The target is the 16S rRNA processing protein RimM, from a hydrothermal vent metagenome: MTKEFKKDHASAGSLSQLRDGENLQIAAGRLTGPHGVRGEIKLLPFFPDAFASLVGHTLLIESDKNSSVTQKKIVSIRGGERPIVKLEGIDSPEEARLICPATALAPLKLMPPLPEGKYYYEQIVGLPVVNLEGEPLGRLAGFFSAGEKDVWQIKTADGGELLLPCIPETLKKVDLSKGEIVMEPMEEF

The starting binder was this 66-residue miniprotein: SPEEREAIIQRLKKRFLDRANDALQDGELSDDEREIVRAVAEELLRNSPNGAHRRFAEAILRALDQ

Co-folded model of the target and the binder:
């Protein structure tokens, strides 16, 4: 008989596991719909050069239809600017349609390192945000695009929120080793 | 759902512009901040189903041009 060890602090551990370096999953592309009759799928890569290096690796596939997550190996990618991906085990348009639309998730370790000062959002979402004095502002909860820059949503402890643009006046530091973000609120400028 | 997510994003953009308008009226926006405020206002003007929000975005854009 096999013996199982009890997990400790499962709820907090789940978030910590998602942020544990090599286990962190990065949204690498969208599987948008079937292509052809052999189960190939149209791909919108979020990081085109990086997605090509994922061939031969098993990714998590998160389907929008039922929030299910499955593992699928990337068998091949073709088509250049309009990439088409073949997943192991998906061999008909009907099977492709059951999965799509979906997000392909890749482990951080398989993703290219980003230049200094750039981050995958999965690395920083949920981190505590403090001001220059170290006082807590909240936690990073989301973002939206504003041209070539983003506005970050910081949820505060009282249930409110701050909407801070990611520009040098507001974003001072992202310290992944300490697990915190340093921002200066916009309205005090 | 996609519709719910889009509605949340539009609400956040409107709230961002509300807060930015206060700073704009006080002359407290840097050039970088003004660029972001412009981008958000232009998107809200293009995409919001709410006519009052679109009129607000237009007013923000006029103020930024001053």
């Amino acid at each position: 008989m096999t013996k199982e060890f009890k997990k400790d602090h499962a709820s907090a551990g789940s978030l910590s596991q998602l942020r544990d370096g090599e286990n962190l999953q990065i949204a690498a592309g969208r599987l948008t719909g079937p292509h052809g009759v052999r189960g190939e799928i149209k791909l919108l890569p979020f990081f085109p050069d990086a997605f090509a290096s994922l061939v031969g690796h098993t990714l998590l596939i998160e389907s929008d239809k039922n929030s299910s997550v499955t593992q699928k190996k990337i068998v091949s990618i073709r088509g250049g600017e309009r990439p088409i991906v073949k997943l192991e085990g998906i061999d008909s348009p009907e099977e492709a349609r059951l999965i799509c639309p979906a997000t392909a998730l890749a482990p951080l370790k398989l993703m290219p390192p980003l230049p200094e000062g750039k981050y995958y959002y999965e690395q920083i979402v949920g981190l505590p945000v403090v001001n220059l004095e170290g006082e807590p502002l909240g936690r990073l909860a989301g973002f939206f695009s504003a041209g070539e820059k983003d506005v970050w949503q910081i949820k505060t402890a009282d249930g409110g929120e701050l909407l801070l643009p990611c520009i040098p006046e507001t974003l001072k530091k992202v310290d992944l080793s300490k697990g915190e973000i340093v921002m200066e609120p916009m309205e005090e400028f | 759902s996609p519709e719910e997510r889009e509605a949340i994003i539009q609400r956040l953009k409107k709230r961002f512009l509300d807060r930015a308008n206060d700073a704009l009226q006080d002359g407290e926006l840097s050039d970088d901040e003004r660029e972001i405020v412009r981008a958000v206002a232009e998107e809200l003007l293009r995409n919001s189903p709410n006519g009052a929000h679109r009129r607000f975005a237009e007013a923000i854009l006029r103020a930024l041009d001053q």

Its first two helices lay against target strands bearing the hydrophobic F144, V151 and L163, with charged K149 and E161 alongside. All structures and changes in binding described here were computed, and none was measured. Substitutions are in the binder, and the residues they contact are the target's.

## Step 1: P2F + E43G

Neither P2 nor E43 had a steady hold on the target. The model expected binding to rise, and this pair became the running best. The pose shifted: F2 met R30 and F46, G43 grazed A146 and G147, and the binder's R5 gained Y121 and a salt bridge to E122. The new ring may have supplied an anchor, though either substitution could have helped.

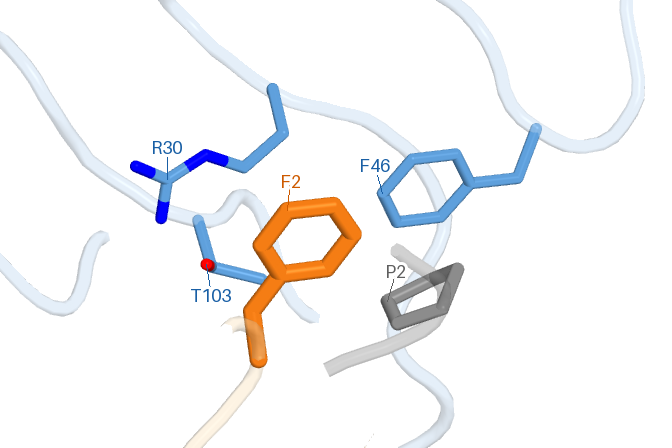
P2F near target R30, F46 and T103, with the old binder overlaid on the new pose (old side chain gray, new orange, target blue). In every panel, a dashed line is a polar contact in that particular model; a bond that most other predictions lack is treated as absent in the text.

## Step 2: F2V + R15E

F2 rested on R30 and F46, while R15 formed a salt bridge with E161. The predicted call was that binding was down. In a different pose, V2 lay against E161 and E15 had no stable partner. Losing the ring and reversing a complementary charge were both plausible costs.

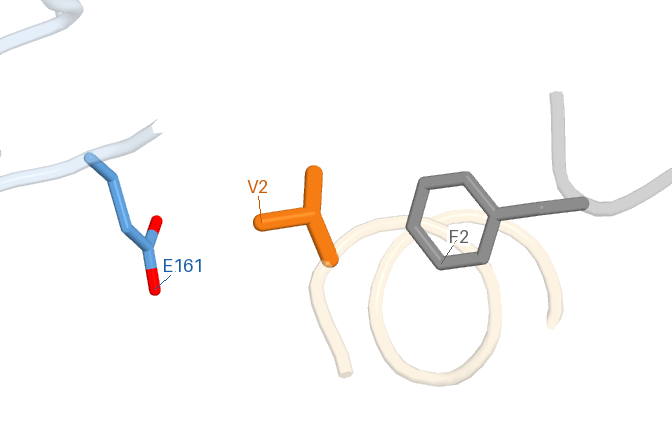
F2V beside target E161, with the old binder overlaid on the new pose.

## Step 3: E3V + K13E

E3 sat near the like-charged D64, and K13 leaned on F144. The computed verdict was favorable, and both substitutions were kept. V3 brushed D64, E13 still touched F144, and the binder's L12 gained G142. Relief of charge repulsion may have contributed.

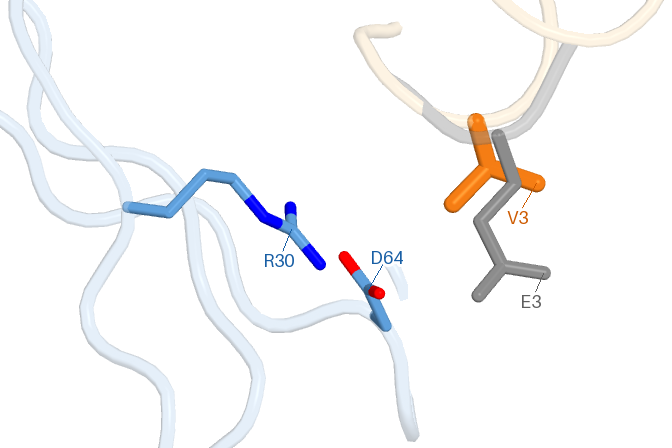
E3V with target R30 and D64.

## Step 4: E13L + V40A

E13 touched F144, and V40 nestled among F144, A146, K149 and V151. Binding was expected to fall sharply. The pose changed, leaving neither new residue in steady contact. Alanine may have been too small for valine's niche, but E13L could share the blame.

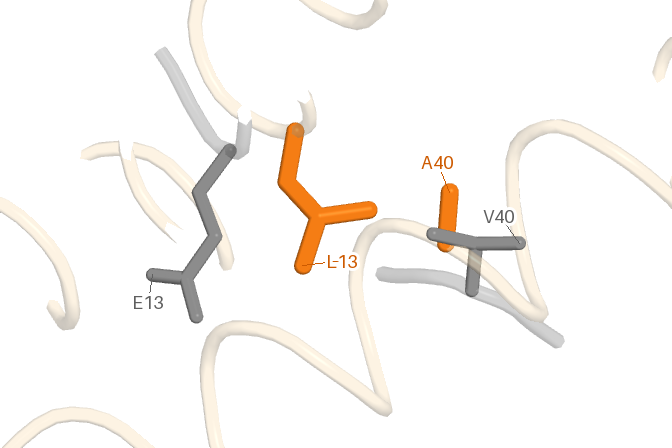
V40A and E13L, with the old binder overlaid on the new pose and no target residue close enough to draw.

## Step 5: R5S + G43E

R5 engaged Y121 and E122, while G43 skimmed A146 and G147. The prediction had binding far down, and the binder could not be placed reliably. Serine would give up the salt bridge, and glutamate might crowd a close approach.

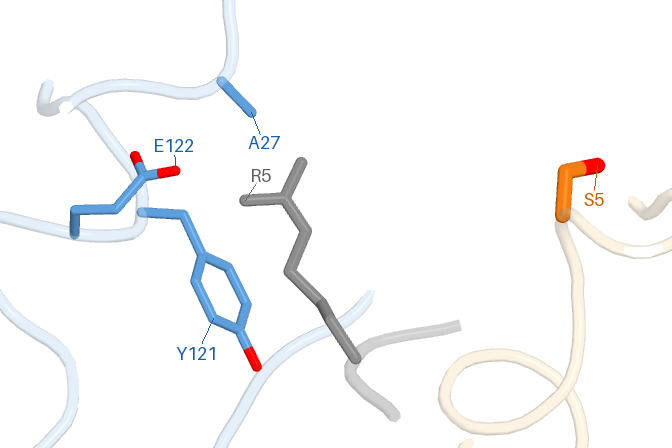
R5S with target A27, Y121 and E122, the variant overlaid on the earlier pose.

## Step 6: L12A + R19Q

L12 covered G142, F143, F144 and Q153. R19 lay along L163 and F189 and formed salt bridges with E161 and E188. The modelled effect was unfavorable. A12 retained only F144 and Q153, and Q19 just grazed L163 and F189, suggesting losses in both packing and charge pairing.

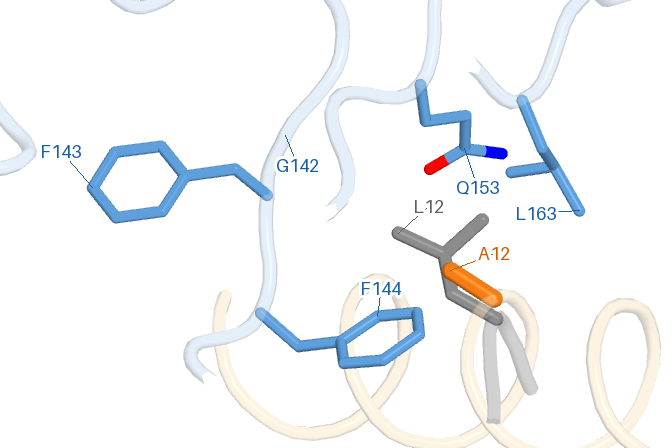
L12A with target G142, F143, F144, Q153 and L163.

## Step 7: R19K

R19, with its links to E161, L163, E188 and F189, now changed alone. The model expected binding to hold, and the running best stayed. K19 touched only L163, so arginine's salt bridges appeared dispensable, at least with a positive charge still present.

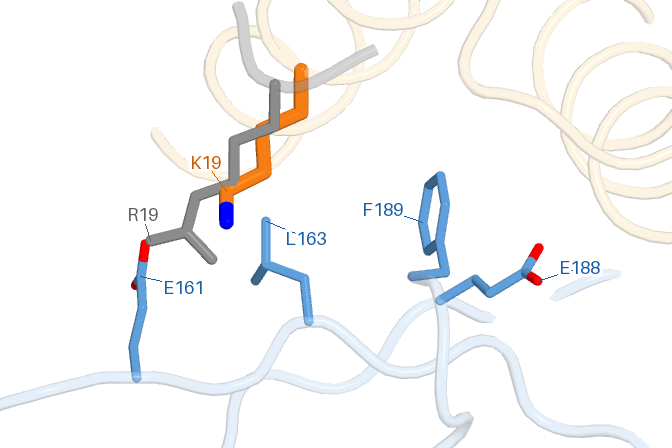
R19K with target E161, L163, E188 and F189.

## Step 8: F16G + V37A

F16 sat against F144, V151 and F189, and V37 also touched F189. Predicted binding was down steeply, with no dependable pose. Both substitutions removed hydrophobic bulk, and glycine may also have weakened the helix.

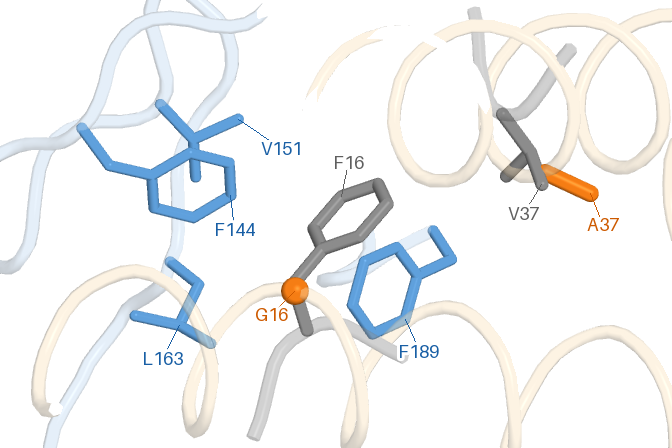
F16G and V37A with target F144, V151, L163 and F189, the variant overlaid on the earlier pose.

## Step 9: F2L + V3A

F2 contacted R30, F46 and T103, while V3 brushed D64. The computed result was strongly unfavorable. L2 kept R30 and F46 but lost T103, and A3 made no steady contact. These modest changes do not readily explain so large a drop.

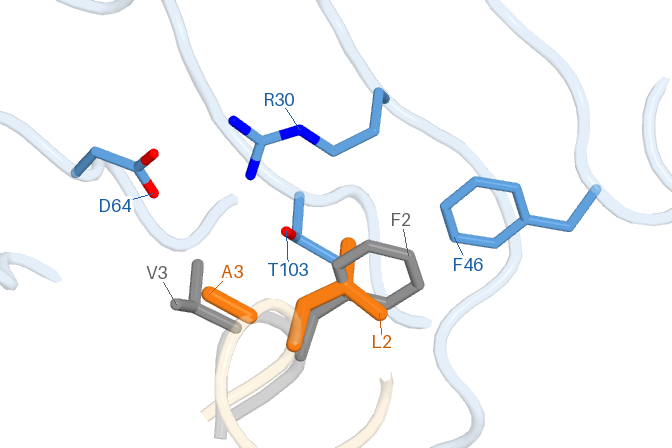
F2L and V3A with target R30, F46, D64 and T103.

## Step 10: E13Y + R19Y

E13 leaned on F144, and R19 reached E161, L163, E188 and F189. The model expected a large fall in binding and found no reliable placement. Two bulky rings may have been hard to fit, and position 19 lost its charge beside acidic neighbors.

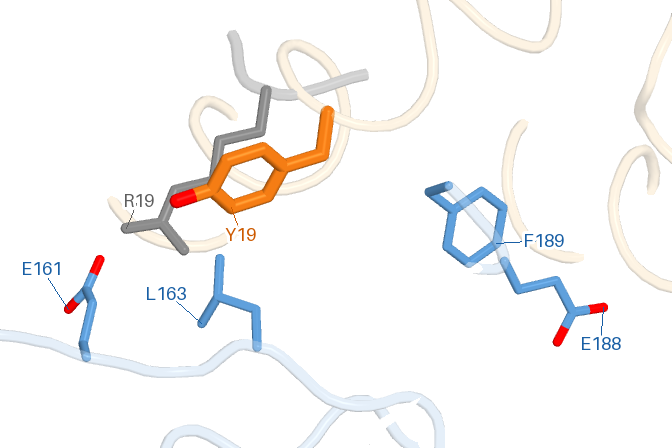
R19Y with target E161, L163, E188 and F189.

## Step 11: L12I

L12 lay across G142, F143, F144 and Q153. Predicted binding was up, making this the running best. I12 held the same partners except F143, and the binder's L29 lost F189. The contacts do not explain the gain, though isoleucine's branching may fit the strand better.

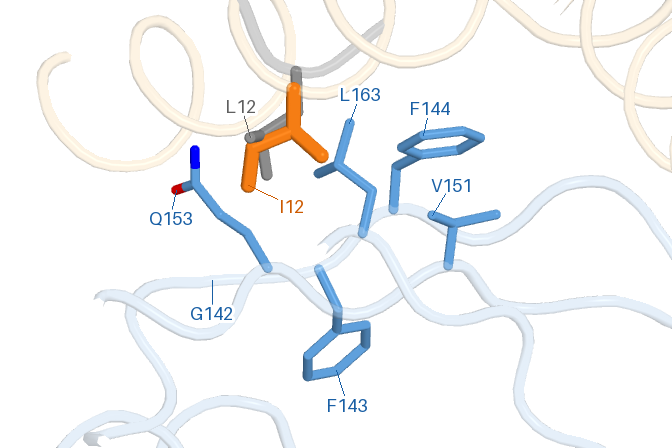
L12I with target G142, F143, F144, V151, Q153 and L163.

## Step 12: I9T + V40I

I9 touched Y121 and F144, and V40 met F144, K149 and V151. The modelled outcome was highly unfavorable, with no trustworthy pose. Threonine may have been too polar between the aromatic rings, or isoleucine the wrong shape at 40.

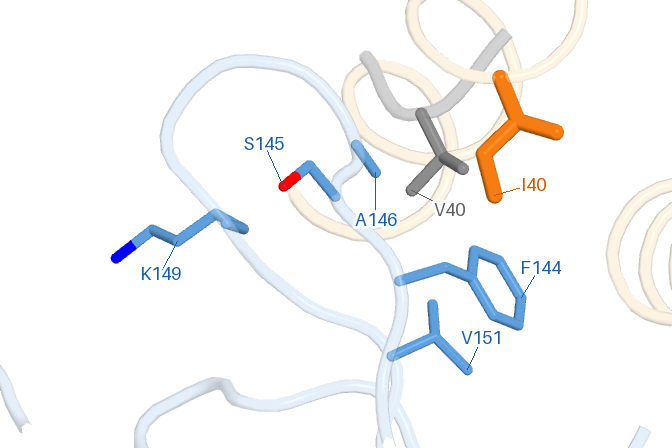
V40I with target F144, S145, A146, K149 and V151.

## Step 13: D32R

D32 had no lasting contact with the target. Binding was expected to hold, so the substitution was not kept. R32 formed a salt bridge with E169, while the binder's V40 lost K149. An ion pair at the exposed rim may add little, since water competes for both charges.

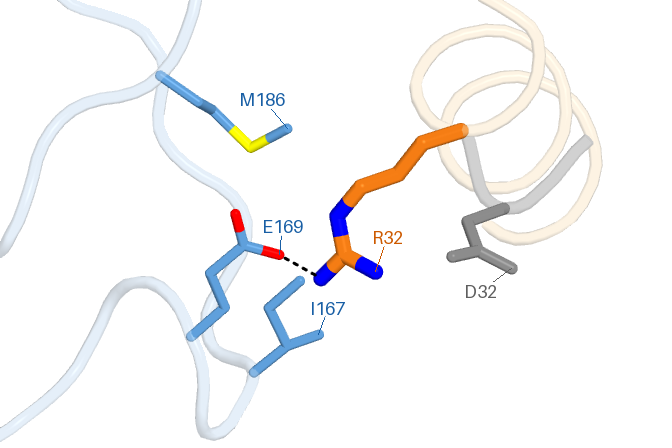
D32R with target I167, E169 and M186.

## Step 14: I8N + E33Q

I8 grazed Y121 and A141, and E33 pressed against the like-charged E188. The prediction put binding up, and both substitutions went forward. N8 hydrogen-bonded to the backbone of A141. Q33 did the same with E188 and touched E187 and F189, while the binder's R19 gained a hydrogen bond to F189's backbone. Neutral amides probably suited these backbone groups, with Q33 also removing a repulsion.

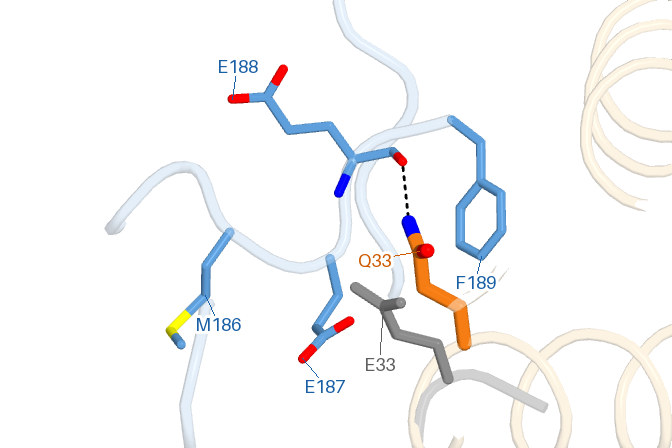
E33Q with target M186, E187, E188 and F189.

## Step 15: L29M + I36Y

L29, in a loop, brushed F189, and I36 fitted against P165, E187 and F189. The computed call was unfavorable. M29 had no steady partner, Y36 kept only P165, and the binder's Q33 lost F189. Tyrosine may have disturbed the fit around the target's tail.

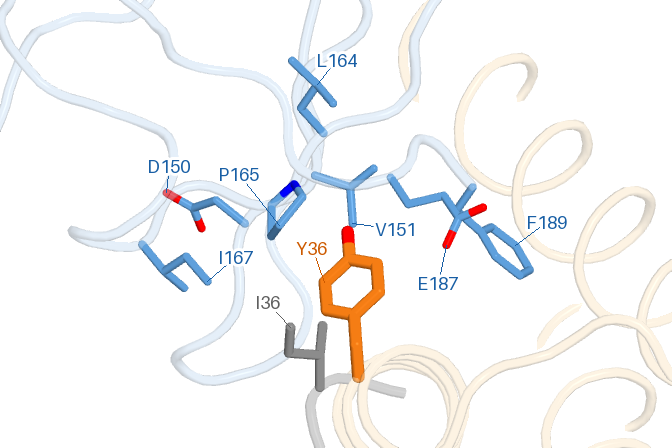
I36Y with target D150, V151, L164, P165, I167, E187 and F189.

## Step 16: F2A + N8Q

F2 spanned A27, R30, F46 and T103, and N8 bonded to A141's backbone. The model expected binding to fall. Q8 preserved that hydrogen bond, but A2 reached only T103, making the missing ring the likelier cause. The binder's R19 also lost its bond to F189.

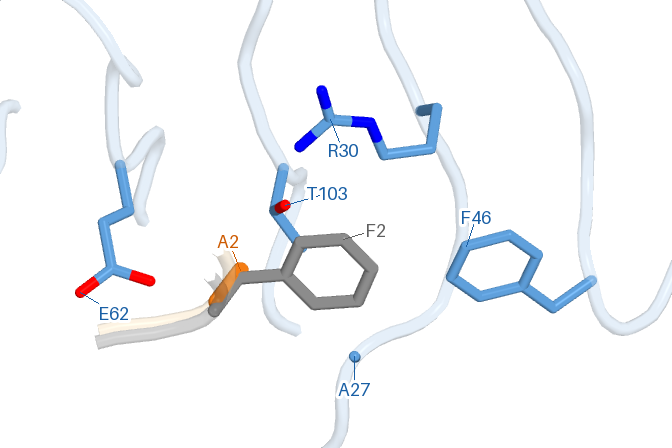
F2A with target A27, R30, F46, E62 and T103.

## Step 17: F16D

F16 was tucked against F144, V151 and F189. Predicted binding was far down, and no convincing pose emerged. This lone substitution probably failed by replacing a large ring with a small charged group in a hydrophobic patch.

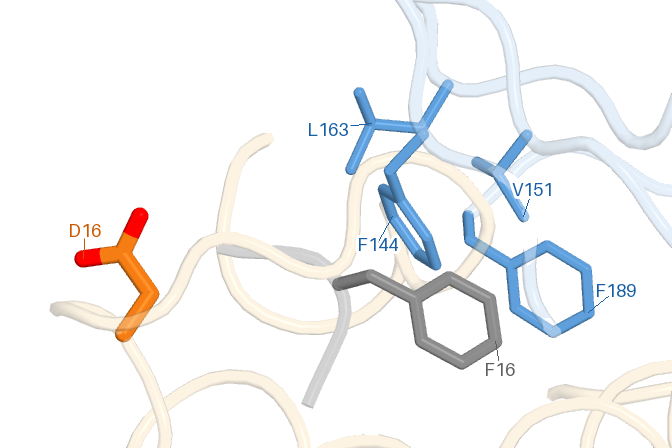
F16D with target F144, V151, L163 and F189, the variant overlaid on the earlier pose.

## Step 18: R19K + V40L

R19 engaged E161, L163 and F189, and V40 touched F144, A146, K149 and V151. The modelled effect was neutral, leaving the running best in place. K19 kept L163 and paired with E188, L40 retained K149 and V151, and the binder's F16 lost V151. Preserving charge and hydrophobicity apparently sufficed.

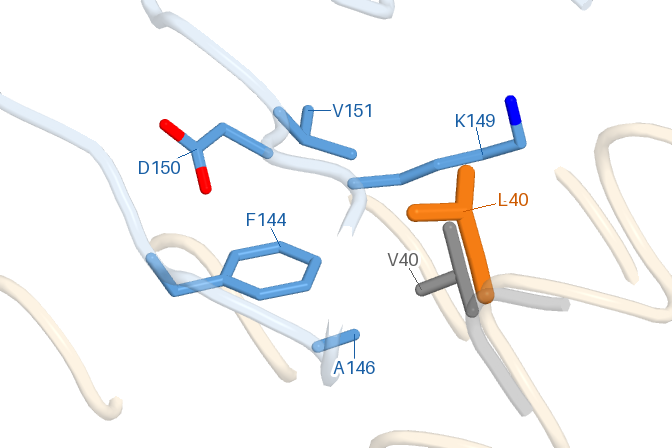
V40L with target F144, A146, K149, D150 and V151.

## What this target wants

The best design came from step 14 and carried P2F + E3V + I8N + L12I + K13E + E33Q + E43G: SFVEREANIQRIEKRFLDRANDALQDGELSDDQREIVRAVAEGLLRNSPNGAHRRFAEAILRALDQ

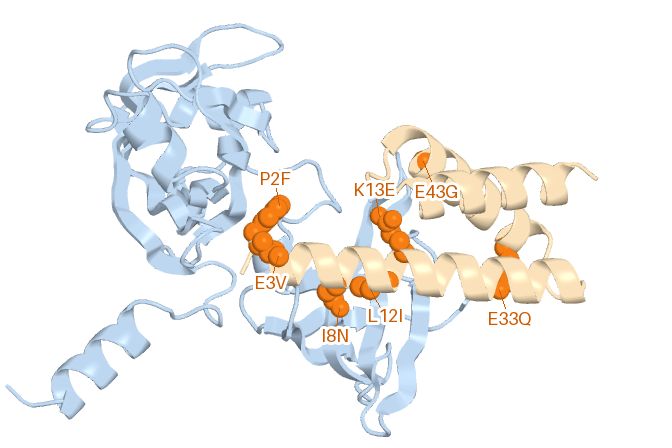
The final complex, target pale blue and binder pale orange, with side chains that differ from the start as orange spheres.

This design was predicted to bind far better than the start, with a confidently modelled interface. The predictions favor a hydrophobic center on the target's F144, V151 and F189, supplied by the binder's F16 and flanked by I9, I12, I36, V37 and V40. Isoleucine beat leucine at 12, and leucine was tolerated at 40 alongside R19K.

Around that center, they favor phenylalanine at 2 against the target's R30 and F46, positive side chains at 5, 15 and 19 facing its glutamates, and amides at 8 and 33 for its backbone. Most of these preferences came from paired substitutions, so individual credit is uncertain.

The predictions argue most directly against aspartate at 16. They also suggest avoiding smaller residues at 2, alanine or isoleucine at 40, tyrosine at 13, 19 or 36, and acids facing the target's D64, E161 or E188.